Biochemist: A phenylalanine on one of the target's strands sits in the middle of this site, beside a helix. The target is a bacterial HpcH/HpaI aldolase/citrate lyase domain-containing protein, and the design is a 64-residue minibinder.

The target sequence is MLTSPLRLLFITNQPEVAAYVCARGVDRVFVDLEVLGKHERQGHLDTVISRHSLADVTRVRESVPPGKLLVRVNPVNPGSAEEVDEVLRRGADVVMLPMFRTPAEVETFCALVAGRARVCLLVETLGAMESLGRFSGCAASTRSTSG

The starting binder is LLVVRNFERVAENEEEFARIIEEAVREAEEDEDVVLIIIDSEPKRPNGKYELNISIVSRKPRHQ

Here is the predicted structure of the unmutated complex.
Amino acid sequence: MLTSPLRLLFITNQPEVAAYVCARGVDRVFVDLEVLGKHERQGHLDTVISRHSLADVTRVRESVPPGKLLVRVNPVNPGSAEEVDEVLRRGADVVMLPMFRTPAEVETFCALVAGRARVCLLVETLGAMESLGRFSGCAASTRSTSG
Amino acid sequence: LLVVRNFERVAENEEEFARIIEEAVREAEEDEDVVLIIIDSEPKRPNGKYELNISIVSRKPRHQ
Repeated sequence: MLTSPLRLLFITNQPEVAAYVCARGVDRVFVDLEVLGKHERQGHLDTVISRHSLADVTRVRESVPPGKLLVRVNPVNPGSAEEVDEVLRRGADVVMLPMFRTPAEVETFCALVAGRARVCLLVETLGAMESLGRFSGCAASTRSTSG
Repeated sequence: LLVVRNFERVAENEEEFARIIEEAVREAEEDEDVVLIIIDSEPKRPNGKYELNISIVSRKPRHQ
């Protein structure tokens, strides 16, 4: 069955904006925890910068209707279990895995989420693009994922 | 197989902001080739304006 998948995302950490755009028909409010810059070669300081924070998930939760809060986490890494647990505890309805290349990464991530929320997969890498038919979009992830 | 278009919009006020959101909703609903639209706002707008970065991900038409 062709579904009407998640098609319009709005990135914000401001509760008032989140509520406003949801009332206007935006499908998900998108809080982004993915690290923008981690550097070991560009400078003597190792700076970890992310667009938003775990606190932002909590801040917008009350302003976002049930089912509409999407949080992008970091690519699978040794800290992923803790990050996923915290995001879920703060009320994320959808957890998005960025920058994956292989079905094994997806399997690892889905095991960490363990069915506690929907998993959203965005095609961001060449390897993921080549496997697209196996990893349906967000709306299909819980029912029609094939990989 | 997928095409990404990126562009910037500036909303001078809430009315323009609302129009931009409404256009995105309409495009997502009406264009079967659109897979995903992502709207991102810059948080550094002290003057009340919204600078929006819009990414539209679409499937390529069969005969383009």

How do they meet?

Structural biologist: All the structures and binding effects here come from computation, not experiment. The binder's second strand, around residues 36 to 41, pairs with the target strand running through Leu8, Leu9, Phe10 and Ile11. Its helix covers the target's Leu8 and Phe10 and lies against the target helix bearing Val17, Tyr20, Val21 and Arg24. Each round is compared with the baseline, the best design so far.

Biochemist: The first round puts tryptophan in place of the binder's Ala28 and phenylalanine in place of Asp40. What happens?

Structural biologist: It is a large predicted loss, with no reliable pose. Ala28, in the helix, had a backbone hydrogen bond to the target's Arg7. Asp40, on the strand, packed against the target's Ile11 and formed a salt bridge with Arg51, which phenylalanine cannot do. Either substitution could be responsible.

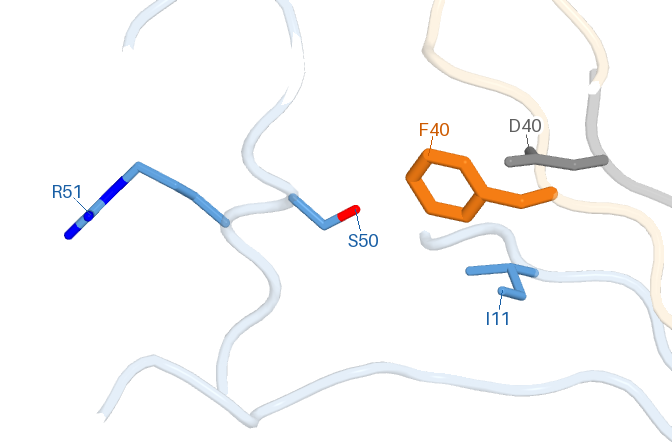
Phenylalanine in place of Asp40 near the target's Ile11, Ser50 and Arg51, with the old side chain gray, the new one orange and target residues blue. Throughout, dashed lines are the polar contacts of just the one model drawn; the text goes by what most predictions agree on, which may be fewer bonds.

Biochemist: What about aspartate in place of Glu22, in the binder's helix?

Structural biologist: Predicted binding is stronger, and this becomes the baseline. Glu22 had no steady target contact, whereas Asp22 forms a salt bridge with the target's Arg24. The charge is unchanged, so the shorter side chain probably holds it in a better position.

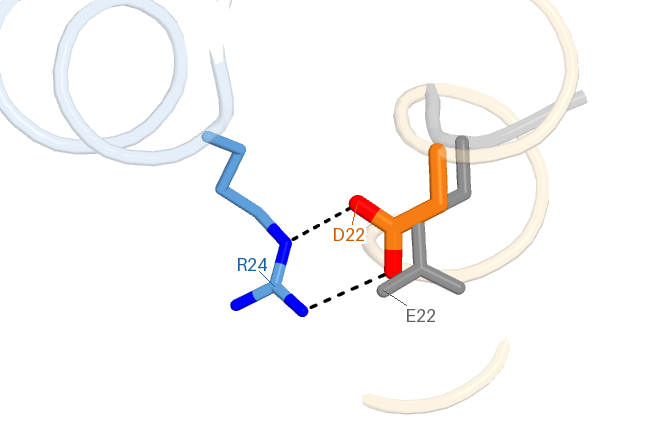
Aspartate in place of Glu22, with the target's Arg24.

Biochemist: And valine in place of Ile39, with lysine in place of Val57 on the binder's third strand?

Structural biologist: That scores far below the baseline. Val39 keeps the backbone hydrogen bonds to the target's Leu9 and Ile11 and still touches Phe10, but no longer reaches Leu8. Neither residue at 57 makes steady contact, and the binder's Leu2 gains one with the target's Ser144. I suspect the lost hydrophobic packing, though it isn't isolated.

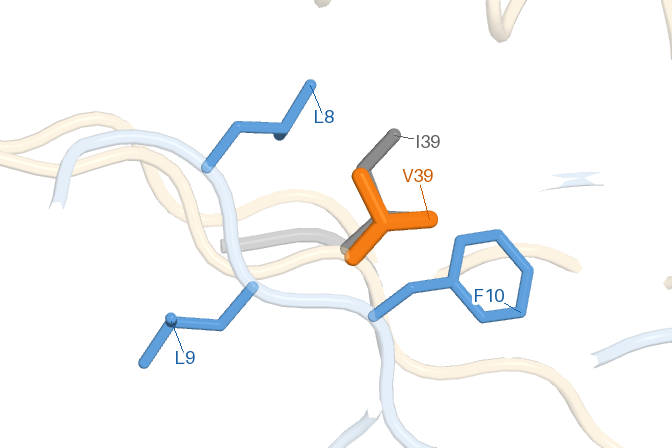
Valine in place of Ile39, with the target's Leu8, Leu9 and Phe10.

Biochemist: Suppose the binder has leucine in place of Ala24, glycine in place of Ile38 and leucine in place of Ile39.

Structural biologist: Computed binding goes down sharply, and no dependable pose emerges. Ala24 and Ile39 both packed on the target's Leu8, while Ile38 covered Leu9 and Ile11. Glycine removes that cover and tends to destabilize strands, and the leucines may fit poorly. Their shares can't be separated.

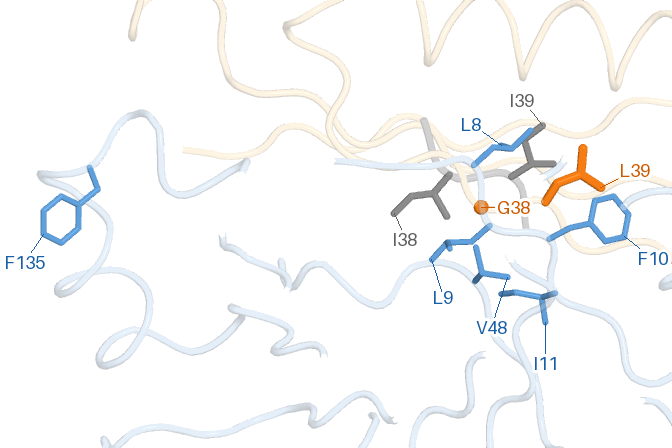
Leucine in place of Ile39 and glycine in place of Ile38, with the target's Leu8, Leu9, Phe10 and Ile11.

Biochemist: Next come aspartate in place of Leu1, asparagine in place of Asp31 and, again, lysine in place of Val57.

Structural biologist: That is a predicted gain, and all three enter the baseline. The contacts hardly explain it: binder loop positions 1 and 31 have no steady partner before or after, and Lys57 only grazes the target's Leu122 and Val123. Lysine is tolerated here, which adds suspicion to Val39 earlier.

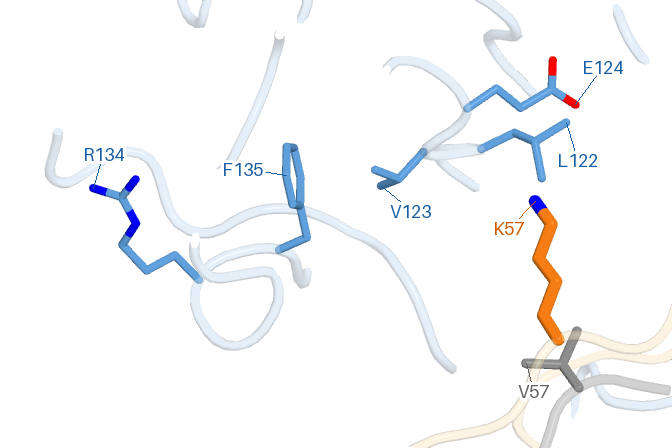
Lysine in place of Val57, near the target's Leu122, Val123 and Glu124.

Biochemist: How about tryptophan in place of Leu36, valine in place of Ile38 and methionine in place of Asp40, all on the pairing strand?

Structural biologist: The set is predicted to impair binding greatly. Trp36 keeps the target's Arg7 and Leu9 and adds Leu122 and Thr142, but Val38 loses the target's Phe30. Met40 retains Ile11 without the Arg51 salt bridge, and the binder's Ser41 loses its hydrogen bonds to both residues. Tryptophan's wider reach apparently cannot compensate.

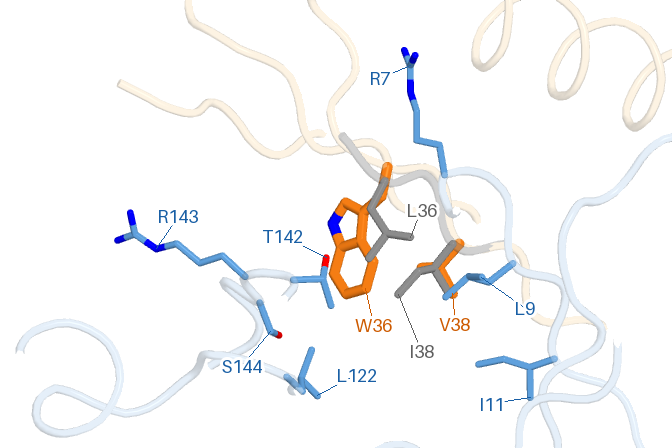
Tryptophan in place of Leu36 and valine in place of Ile38, with the target's Arg7, Leu9, Ile11, Leu122 and Thr142.

Biochemist: Now take phenylalanine in place of Val35, glycine in place of Ser41 and aspartate in place of Glu42.

Structural biologist: Predicted binding is about the same, so the baseline stays. Binder positions 35 and 42 only brush the target either way. Gly41 gives up serine's contacts with the target's Phe10 and Arg51 but makes a backbone hydrogen bond with Ile11. Serine's side chain seems dispensable, unless the other substitutions offset its removal.

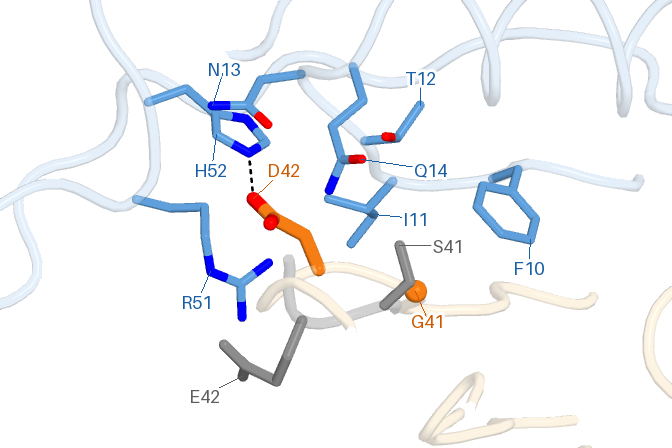
Glycine in place of Ser41 and aspartate in place of Glu42, with the target's Phe10, Ile11, Gln14 and Arg51.

Biochemist: What does valine in place of the binder's Phe17 do alone?

Structural biologist: It brings a large predicted loss and leaves the pose uncertain. From the binder's helix, Phe17 packed against the target's Phe10, Tyr20 and Val21. Valine is probably too small to span that hydrophobic patch, and it is also less suited to a helix.

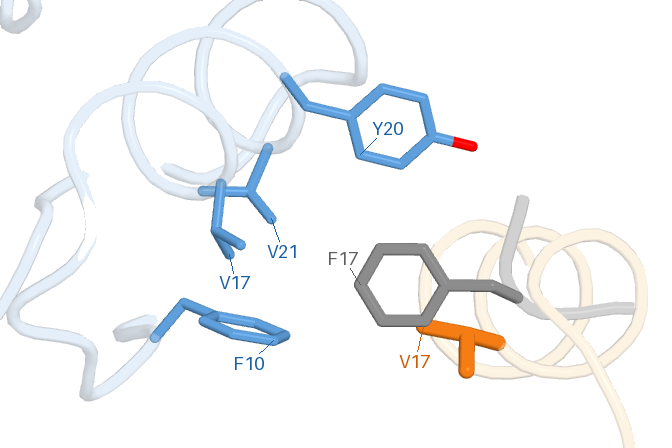
Valine in place of the binder's Phe17, with the target's Phe10, Val17, Tyr20 and Val21.

Biochemist: And glutamate back in place of Asp22?

Structural biologist: It scores far below the baseline. The salt bridge with the target's Arg24 fades to a glancing touch, and the binder's Ala18 also stops packing on that arginine. Both directions of this swap favor aspartate, suggesting that side-chain length matters along with charge.

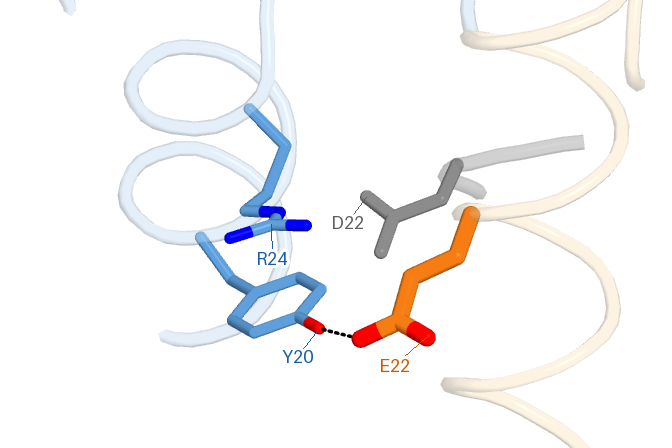
Glutamate in place of Asp22, with the target's Tyr20 and Arg24.

Biochemist: What if the binder's helix has tryptophan in place of Ala28 and tyrosine in place of Glu29?

Structural biologist: Predicted binding is much weaker. Trp28 loses the backbone hydrogen bond to the target's Arg7 and scarcely touches it. Tyr29 reaches the target's Asp27, where glutamate had no steady contact, and the binder's Ala18 gains the target's Tyr20. Tryptophan may be too bulky here, though it never appears alone.

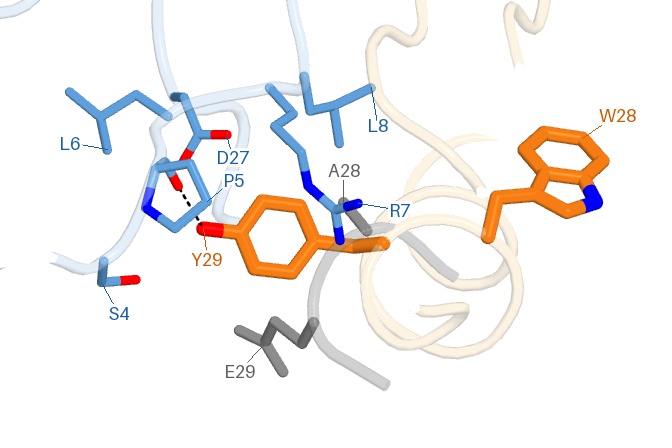
Tyrosine in place of Glu29 and tryptophan in place of Ala28, with the target's Arg7, Leu8 and Asp27.

Biochemist: Then leucine in place of Phe17, with asparagine in place of Lys44 in a binder loop?

Structural biologist: Computed binding goes down. Leu17 holds the target's Phe10 and Tyr20 but misses Val21. The binder's Val25 loses the target's Leu8, while its Glu14 gains a backbone hydrogen bond to Tyr20. Position 44 just skims the target's Gln14 either way. The drop is milder than with valine, consistent with leucine filling more of the ring's space.

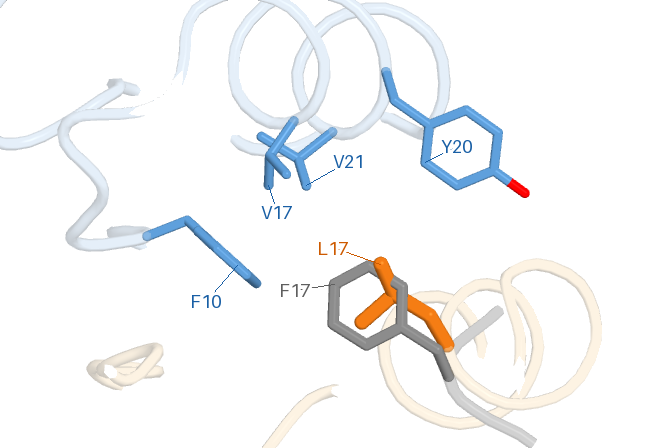
Leucine in place of the binder's Phe17, with the target's Phe10, Val17, Tyr20 and Val21.

Biochemist: How do glycine in place of Ala28 and phenylalanine in place of Leu36 fare?

Structural biologist: They give a large predicted loss. Gly28 keeps the backbone hydrogen bond to the target's Arg7. Phe36 also touches Arg7 but loses leucine's packing on the target's Leu9. The flat ring may fit badly, or glycine may loosen the helix.

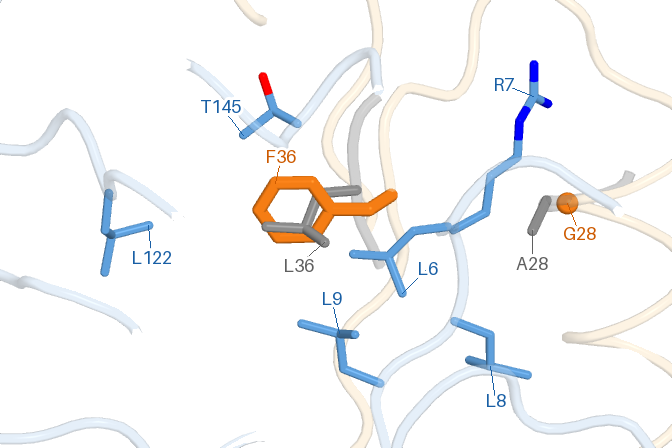
Phenylalanine in place of Leu36 and glycine in place of Ala28, with the target's Arg7, Leu8 and Leu9.

Biochemist: Consider leucine in place of Glu14, valine in place of Ile37 and arginine in place of Lys57.

Structural biologist: That scores far below the baseline, without a trustworthy pose. The binder's Glu14 and Lys57 had only marginal contacts, but Ile37 packed on the target's Leu8 and made backbone hydrogen bonds with Arg7 and Leu9. Shortening it might weaken that packing, although the cause remains open.

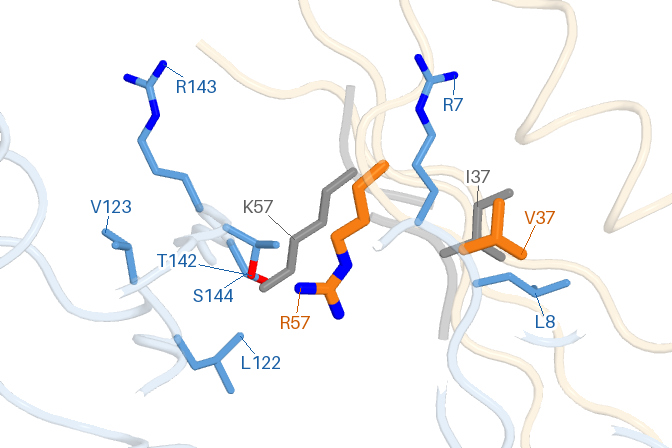
Valine in place of Ile37 and arginine in place of Lys57, with the target's Arg7, Leu8, Leu122 and Val123.

Biochemist: What about valine in place of Ala18, proline in place of Ala24 and glutamate in place of Val34?

Structural biologist: These are predicted to impair binding severely, and the pose is again unresolved. The binder's Ala18 rested on the target's Arg24 and its Ala24 on Leu8, while Val34, in a loop, barely met Arg7. Proline disrupts helical hydrogen bonding, making it a plausible but unproven cause.

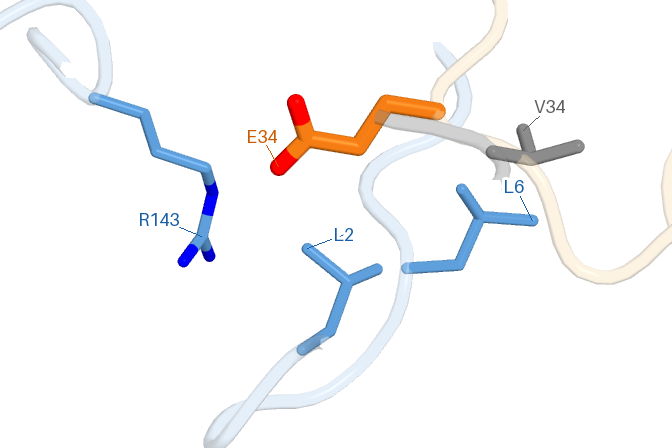
Glutamate in place of Val34, near the target's Leu2, Leu6 and Arg143.

Biochemist: And serine in place of Ala28, with methionine in place of Ser41?

Structural biologist: The pair scores above the baseline and is carried forward. Ser28 preserves the backbone hydrogen bond to the target's Arg7. Met41 keeps the target's Phe10 and reaches its Val17, with backbone hydrogen bonds to Ile11 and Arg51. The binder's Glu14 also gains a hydrogen bond to the target's Tyr20. Methionine's flexible, nonpolar chain plausibly extends the hydrophobic packing.

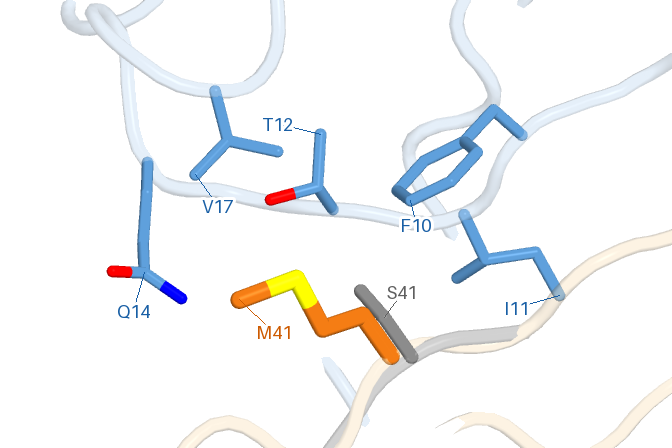
Methionine in place of Ser41, with the target's Phe10, Ile11 and Val17.

Biochemist: What follows from aspartate in place of Glu23 and alanine back in place of Ser28?

Structural biologist: Computed binding is essentially unchanged, and the baseline stands. Binder position 23 has no steady contact with either acid. Ala28 keeps the hydrogen bond to the target's Arg7 and packs against it. Serine thus looks optional, pointing to Met41 as the likelier source of the preceding gain.

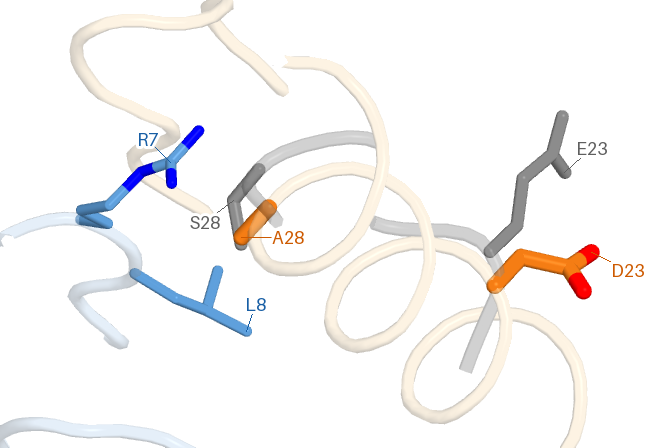
Alanine in place of Ser28 and aspartate in place of Glu23, with the target's Arg7 and Leu8.

Biochemist: And those same two substitutions, plus arginine in place of Glu29?

Structural biologist: It scores about level, so none is kept. Asp23 still lacks a partner, Arg29 grazes the target's Gly25, and Ala28 only brushes Arg7 and Leu8. Its hydrogen bond to Arg7 disappears without evident cost, so losing that bond probably doesn't explain the results with Trp28.

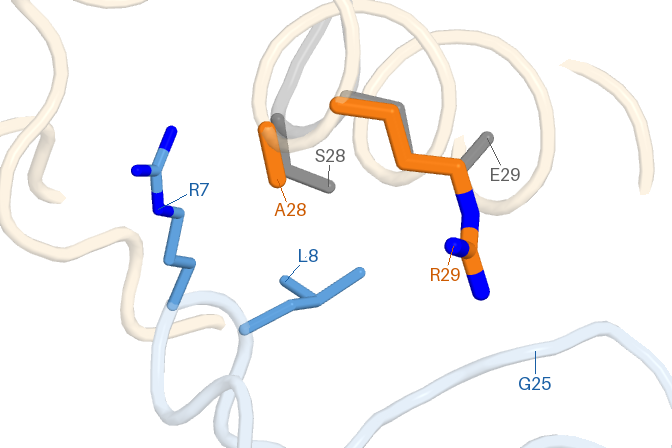
Alanine in place of Ser28 and arginine in place of Glu29, with the target's Arg7, Leu8 and Gly25.

Biochemist: Which design comes out best overall?

Structural biologist: The one carrying Asp1, Asp22, Ser28, Asn31, Met41 and Lys57. Its predicted binding is far stronger than the starting binder's, and its interface is modelled with confidence.

Its sequence is DLVVRNFERVAENEEEFARIIDEAVRESEENEDVVLIIIDMEPKRPNGKYELNISIKSRKPRHQ

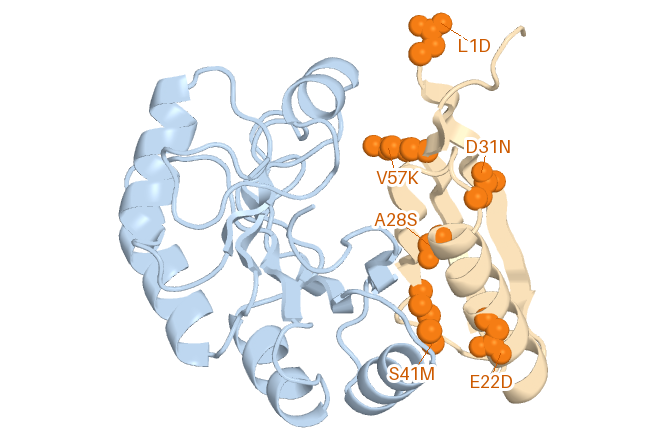
The whole final complex, with the target pale blue, the binder pale orange and side chains that differ from the start as orange spheres.

Biochemist: So what does this target want from a binder?

Structural biologist: The predictions favor a strand paired with the target's Arg7, Leu9 and Ile11, carrying aliphatic side chains: Leu36, Ile37, Ile38 and Ile39. At its end, they favor Asp40 against the target's Arg51 and Met41 reaching the target's Phe10 and Val17. On the binder's helix, they favor Phe17 across the target's Phe10, Tyr20 and Val21, a short acid at 22 for the target's Arg24, and small residues at 24 and 28.

The clearest things to avoid are shrinking the binder's Phe17 and lengthening Asp22. The predictions also disfavor trimming the strand's isoleucines, aromatics at 36, an uncharged residue at 40, leucine or proline at 24, and tryptophan or glycine at 28, though those substitutions appear only in combination with others.